# Tuning a helical minibinder against a DUF309 protein

The surface this binder covered is built from helices, with aromatic and aliphatic side chains lying among glutamates, glutamines, arginines and lysines. It belongs to a DUF309 domain-containing protein from the Cyanobacteriota/Melainabacteria group.

Target sequence: MNEKERMEEFLTGVGQFNRREFFECHETLEHLWTNDRSPERELIQGIIQIAVGYYHYLRSNRVGALKLLTRGLARVKKFQDKTMRLNIRQFALDVESNIHSIETSQVDTFPPITIPIIEVLQD

The 67-residue minibinder met it with two helices and began as: PDFEEIYFKIYGIYVDLEEAIRRAGLDPEVVEELEEKLLAIYKKVMAIVRRARRRWERRHGRRRRRR

Predicted structure:
């Protein structure tokens, strides 16, 4: 897979995330992640984990959501802004805010959260 | 069967095992070999699940599709 095809597949997965197609996002990015040997492999893995975390949240699995969101956030936070053309800082802040809202809610309630989009930068 | 749930349960187990390997305090060369083997096993398991899903869908069509 050349770099153009790699970036196209990555942005396809990001688009799926942004449309809340989290299962499809997992499938697309997993194909990329399992074959990637670059340092950005961990960023891809982090996005997959966050996507799976939100999938769990939407299915009322609080424990699974917190586990995957927290682990994915830790991976994403290792990367500088503009890595893979993403606004990483804002995404990380949004995910962190969602984790806090979920952690501070009552166990039998699910607070309304705004699942973030991953902004793709034009530069 | 809820194949999306099956996929994500298996993925969660992979995540847990990968974390356990990273935290074991093993030499970096051993960690790398273990992670390589774990990933290979994960890919094979997921391939089997994907084949099972395709076979199930052929027999039953898409009768549980949304609207």

All structures and binding outcomes here were computed, and none was measured. Each mutant was made from the best design so far, called the reference, and compared with it.

## V15->D

V15, on the binder's first helix, rested against target R71. With V15->D, the binder was predicted to grip the target better.

The aspartate formed a salt bridge with target R71, hydrogen-bonded to Q49 and touched L68. An acid probably suited these polar neighbours better than valine, which can form neither kind of bond. Binder E4 lost a hydrogen bond to target Y55, but the mutant became the reference.

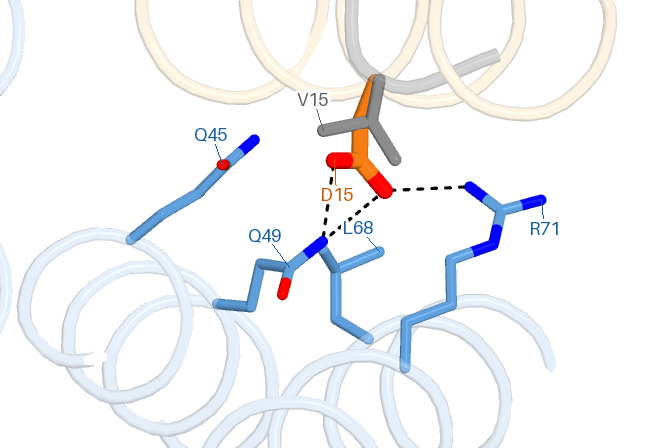
V15->D, with the old side chain in gray, the new one in orange, and target Q45, Q49, L68 and R71 in blue. Only one of the repeated predictions is pictured each time, with dashes for its possible hydrogen bonds; the text counts only contacts that most of the models share.

## Y14->V/Y42->I

Both binder tyrosines leaned on target W33, and Y42, on the second helix, also lay against target E30 and hydrogen-bonded to it. The modelled interface after Y14->V/Y42->I was far less stable.

V14 found no lasting contact, I42 only grazed target E30, and salt bridges to target R75 and E30 disappeared elsewhere. The shorter side chains probably left the tryptophan uncovered, though their effects could not be separated. Both tyrosines stayed.

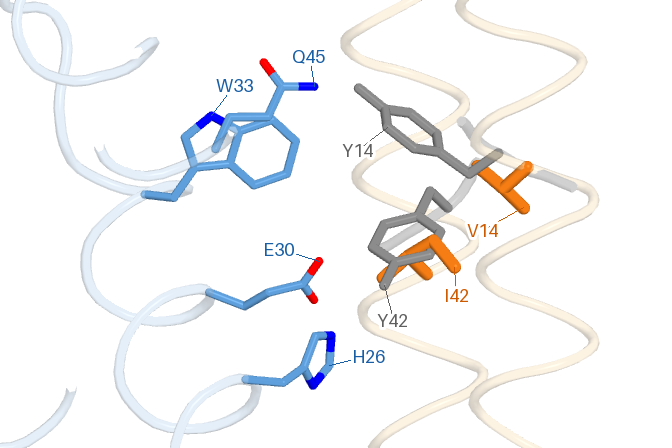
Y14->V/Y42->I beside target H26, E30, W33 and Q45.

## D15->A/E19->K

Binder D15 engaged target Q49, L68 and R71, while E19, a turn along the helix, lay against the same arginine. The predicted outcome was a large loss of affinity.

Alanine hardly reached those partners, and lysine put a positive charge beside target R71. Either could have hurt, since both removed an acid near a basic patch. The pair was dropped.

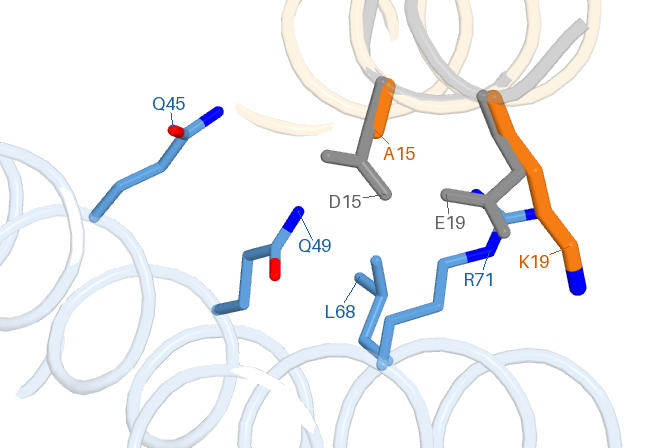
D15->A/E19->K with target Q45, Q49, L68 and R71.

## R53->I

R53, on the binder's second helix, touched target F23. With R53->I, the binder was expected to hold on about as well as before.

Isoleucine touched the same ring, suggesting that this contact needed no charge. Binder Y7 and Y11 also picked up contacts with target H26, to no clear benefit, and R53 remained.

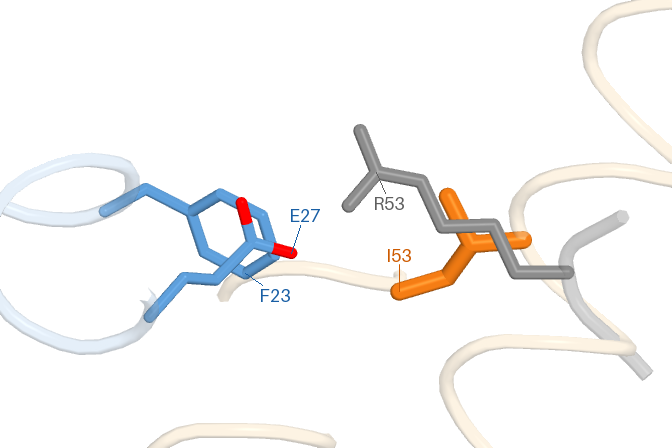
R53->I next to target F23 and E27.

## F8->P/Y11->P

On the binder's first helix, F8 nestled among target F23, H26, V52 and Y55, and Y11 against target I48, Q49 and V52. The computed interface after F8->P/Y11->P was far less stable.

The binder could no longer be placed reliably on the target. Proline lacks the backbone NH that a helix relies on, so the mutations probably disrupted the helix as well as removing two large rings. Neither was kept.

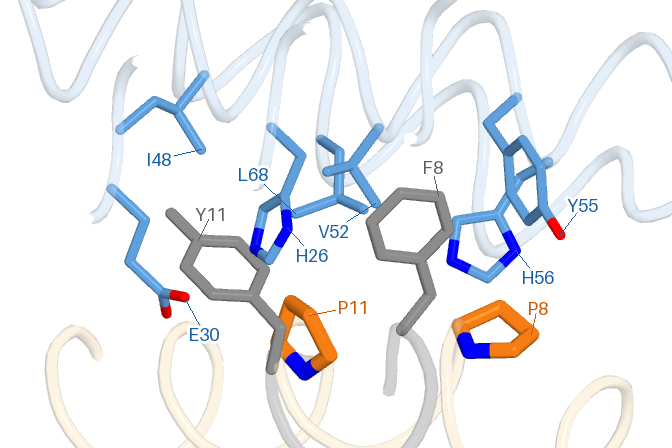
F8->P/Y11->P with target H26, I48, V52 and Y55 among the residues drawn.

## Y11->F/E18->Q

Binder Y11 sat against target I48, Q49 and V52, while E18, farther along the first helix, hydrogen-bonded to target Q45 and formed a salt bridge with R75. The prediction was a gain of affinity.

F11 kept the tyrosine's contacts and added target H26, W33 and L68. Q18 hydrogen-bonded to both target Q45 and R75. Elsewhere, binder R22, L39 and K43 gained contacts with target E42, T34 and N35, respectively. This comparison alone could not assign the credit, and both mutations entered the reference.

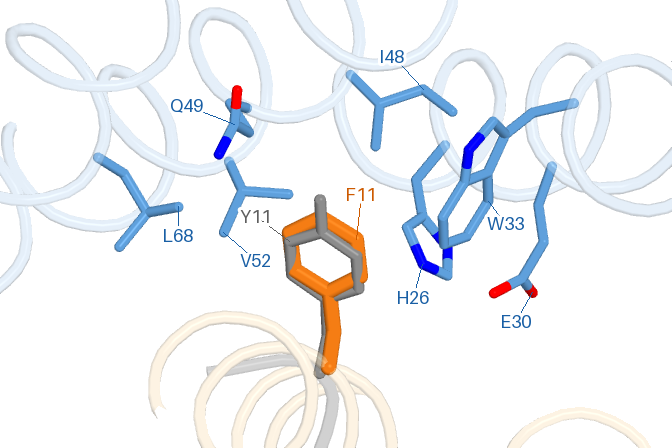
Y11->F amid target H26, W33, I48, Q49, V52 and L68.

## F11->Y

Binder F11 touched target H26, W33, I48, Q49, V52 and L68. With its hydroxyl restored by F11->Y, the predicted grip was about the same.

Tyrosine kept target W33, I48 and Q49 and hydrogen-bonded to Q45, perhaps offsetting the packing it lost. Since either ring served alongside binder Q18, the previous gain probably owed more to E18->Q. The reference kept F11.

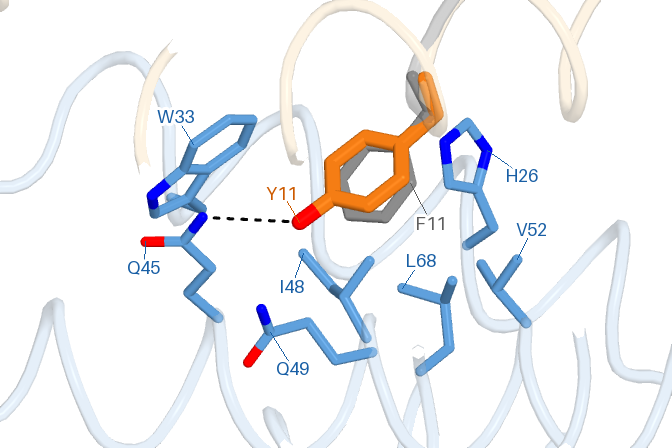
F11->Y with target H26, W33, Q45, I48, Q49, V52 and L68.

## Y7->I

Y7, on the binder's first helix, lay against target F23 and E27. The interface after Y7->I was predicted to be more stable.

Isoleucine touched only target F23. Binder D2 also lost its salt bridge to target R59, and binder E4 came near the similarly charged target E24. These contacts do not explain the gain, but I7 was carried forward.

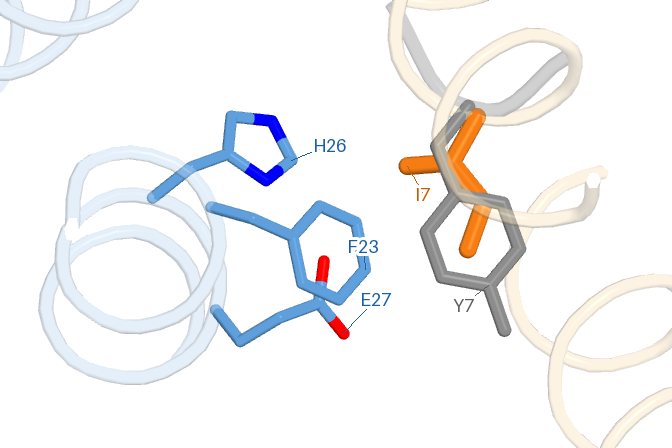
Y7->I beside target F23, H26 and E27.

## E4->Y/F8->I

Binder E4, early in the first helix, touched target F23 near E24, and binder F8 contacted target F23, H26, V52 and Y55. Computed affinity showed little change.

Both replacements kept their predecessors' packing partners, which may be why they were tolerated. Binder E5 gained bonds to target Y55 and R59, while binder D15 and R53 lost some packing. The reference stood.

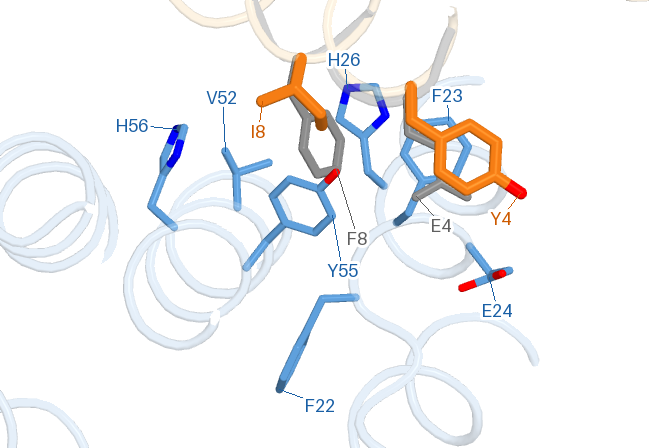
E4->Y/F8->I with target F23, E24, H26, V52 and Y55.

## D16->Y/R50->H

Binder D16, on the first helix, formed salt bridges with target K67 and R71. Binder R50, on the second, did the same with target E27 and E30. With D16->Y/R50->H, the binder was predicted to grip worse.

Tyrosine merely brushed target R71, and histidine touched and hydrogen-bonded to E27 alone. Losing complementary charges was the likely cost, although neither site was tested alone. The mutant was set aside.

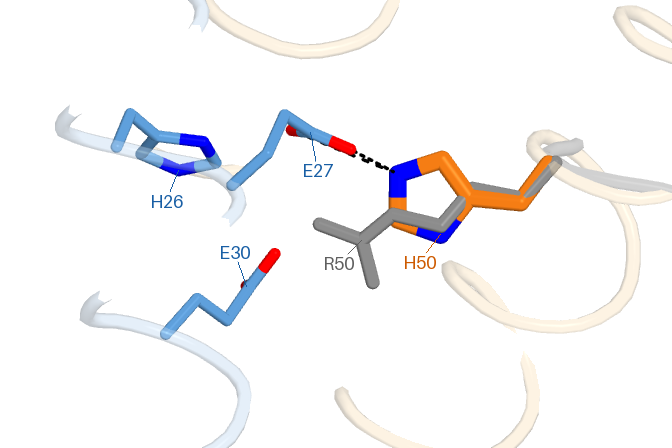
R50->H near target H26, E27 and E30.

## F8->L

The ring of binder F8 lay among target F23, H26, V52 and Y55. After F8->L, the modelled interface was about as stable as before.

Leucine reached the same residues, suggesting that a nonpolar side chain could do this job without a ring. It was not adopted.

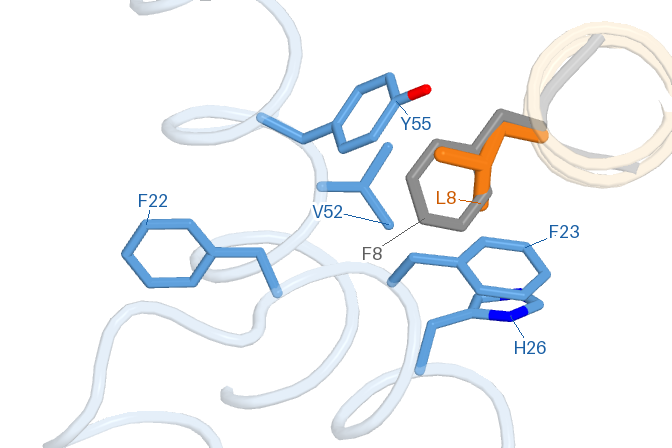
F8->L among target F22, F23, H26, V52 and Y55.

## E4->Q

Binder E4 rested on target F23, with its charge close to target E24. The predicted outcome was essentially unchanged affinity.

Glutamine preserved the contact and removed the like-charge pairing, so any repulsion had probably been mild. E4 stayed.

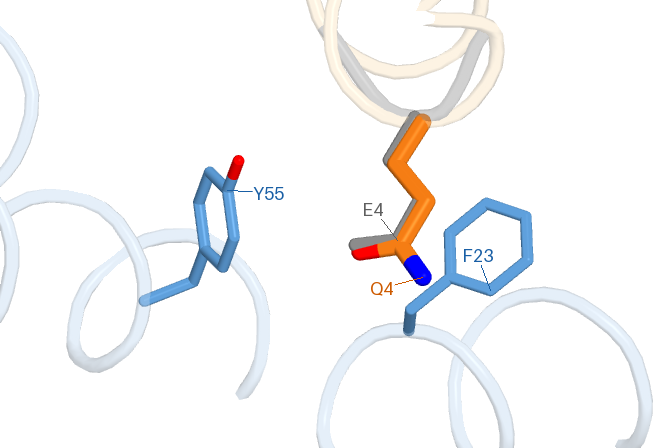
E4->Q beside target F23 and Y55.

## E19->D

Binder E19 lay against target R71. With E19->D, the expected grip was much the same.

The shorter acid kept that contact and added a salt bridge. It may have contributed little because binder D15 and D16 already paired with that arginine. E19 was retained.

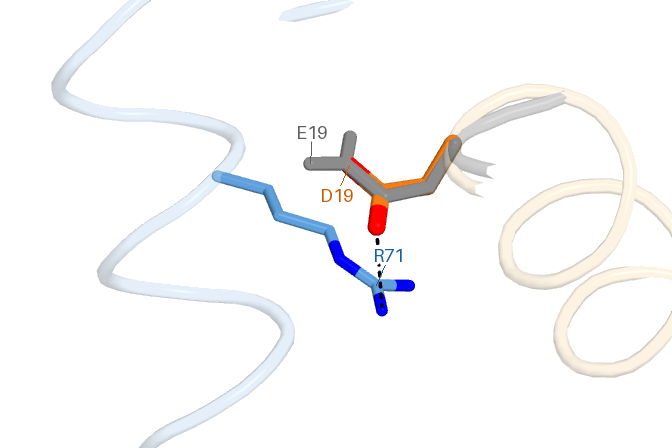
E19->D next to target R71.

## F8->M

Binder F8 occupied the patch formed by target F23, H26, V52 and Y55. The computed interface after F8->M was about equally stable.

Methionine covered the same patch, again consistent with a site that accepts several nonpolar shapes. Binder D2 and E4 regained bonds to target R59 and Y55, respectively, but the reference did not change.

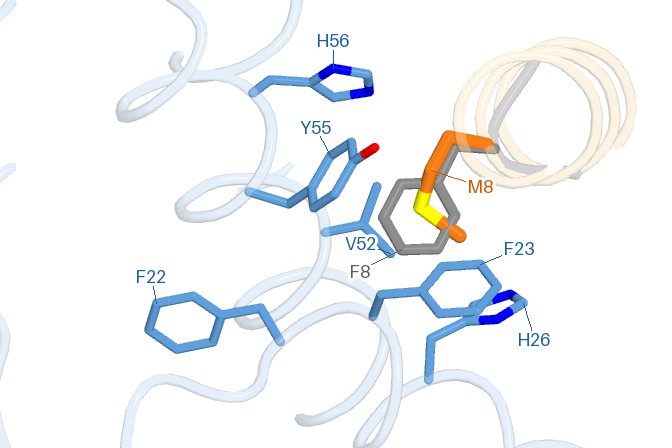
F8->M with target F22, F23, H26, V52, Y55 and H56.

## E4->K/F11->R

Binder E4 touched target F23, while binder F11 sat against target H26, W33, I48, Q49 and V52. The prediction for this pair was a loss of affinity.

K4 still touched target F23. R11 formed a salt bridge with target E30 but kept only W33 of the ring's partners, and binder D15 lost its bridge to target R71. A charge was plausibly a poor substitute for the ring's broad packing. The pair was discarded.

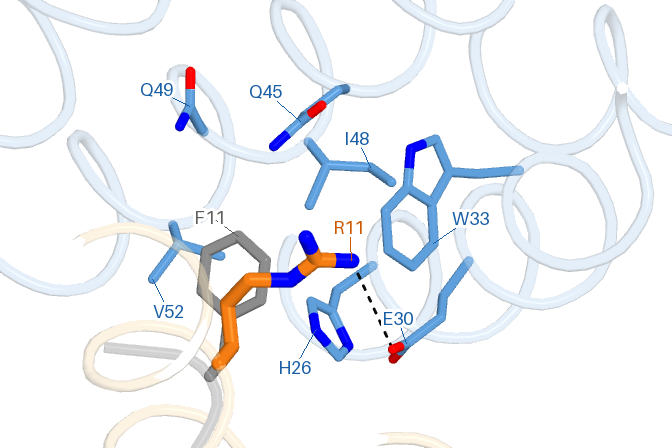
F11->R amid target H26, E30, W33, I48, Q49 and V52.

## E4->K

Here binder E4, beside target F23 and E24, was mutated alone. With E4->K, the binder was predicted to grip about as well as the reference.

Lysine stayed against target F23, and binder E5 gained a salt bridge to target R59. Tolerance of this charge reversal pointed to F11->R as the likely cause of the preceding loss. K4 was not carried forward.

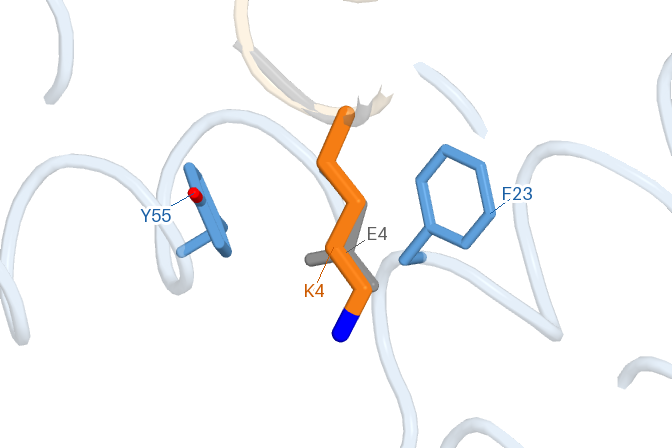
E4->K near target F23 and Y55.

## What this target wants from a binder

The best design carried Y7->I/Y11->F/V15->D/E18->Q. It was predicted to bind far better than the start, with a confidently modelled interface.

Its sequence: PDFEEIIFKIFGIYDDLQEAIRRAGLDPEVVEELEEKLLAIYKKVMAIVRRARRRWERRHGRRRRRR

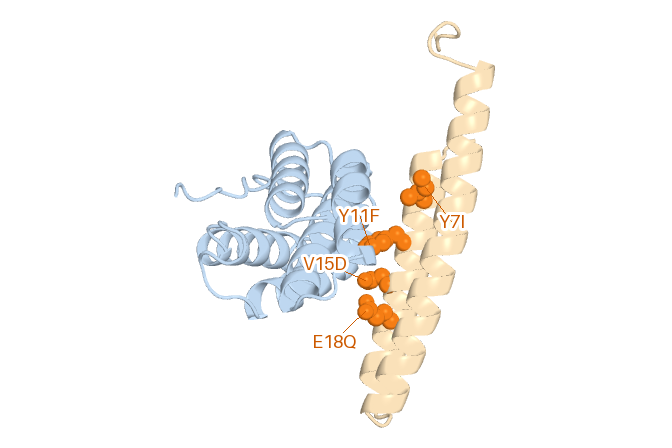
The whole final complex, with the target in pale blue, the binder in pale orange and side chains that differ from the start as orange spheres.

The predictions favor a nonpolar core on an intact first helix. Binder position 8 accepted phenylalanine, leucine, methionine or isoleucine against target F23, H26, V52 and Y55. Position 11 did best with an aromatic ring near target W33 and I48, and position 7 preferred isoleucine to tyrosine for unclear reasons. Binder Y14 and Y42, tested only together, appear worth keeping around target W33.

Around that core, the models favor matching polar groups: aspartate at binder position 15 facing target Q49 and R71, and probably glutamine at 18 facing target Q45 and R75. They also support keeping an acid at 16 for target K67 and R71, together with arginine at 50 for target E27 and E30. Binder positions 4 and 53 were forgiving of the replacements tried, and 19 took either acid.

The changes they disfavor are prolines in the first helix, arginine in place of the ring at 11, shrinking both tyrosines around the target's tryptophan, and stripping or reversing the acidic charges that face its basic patch.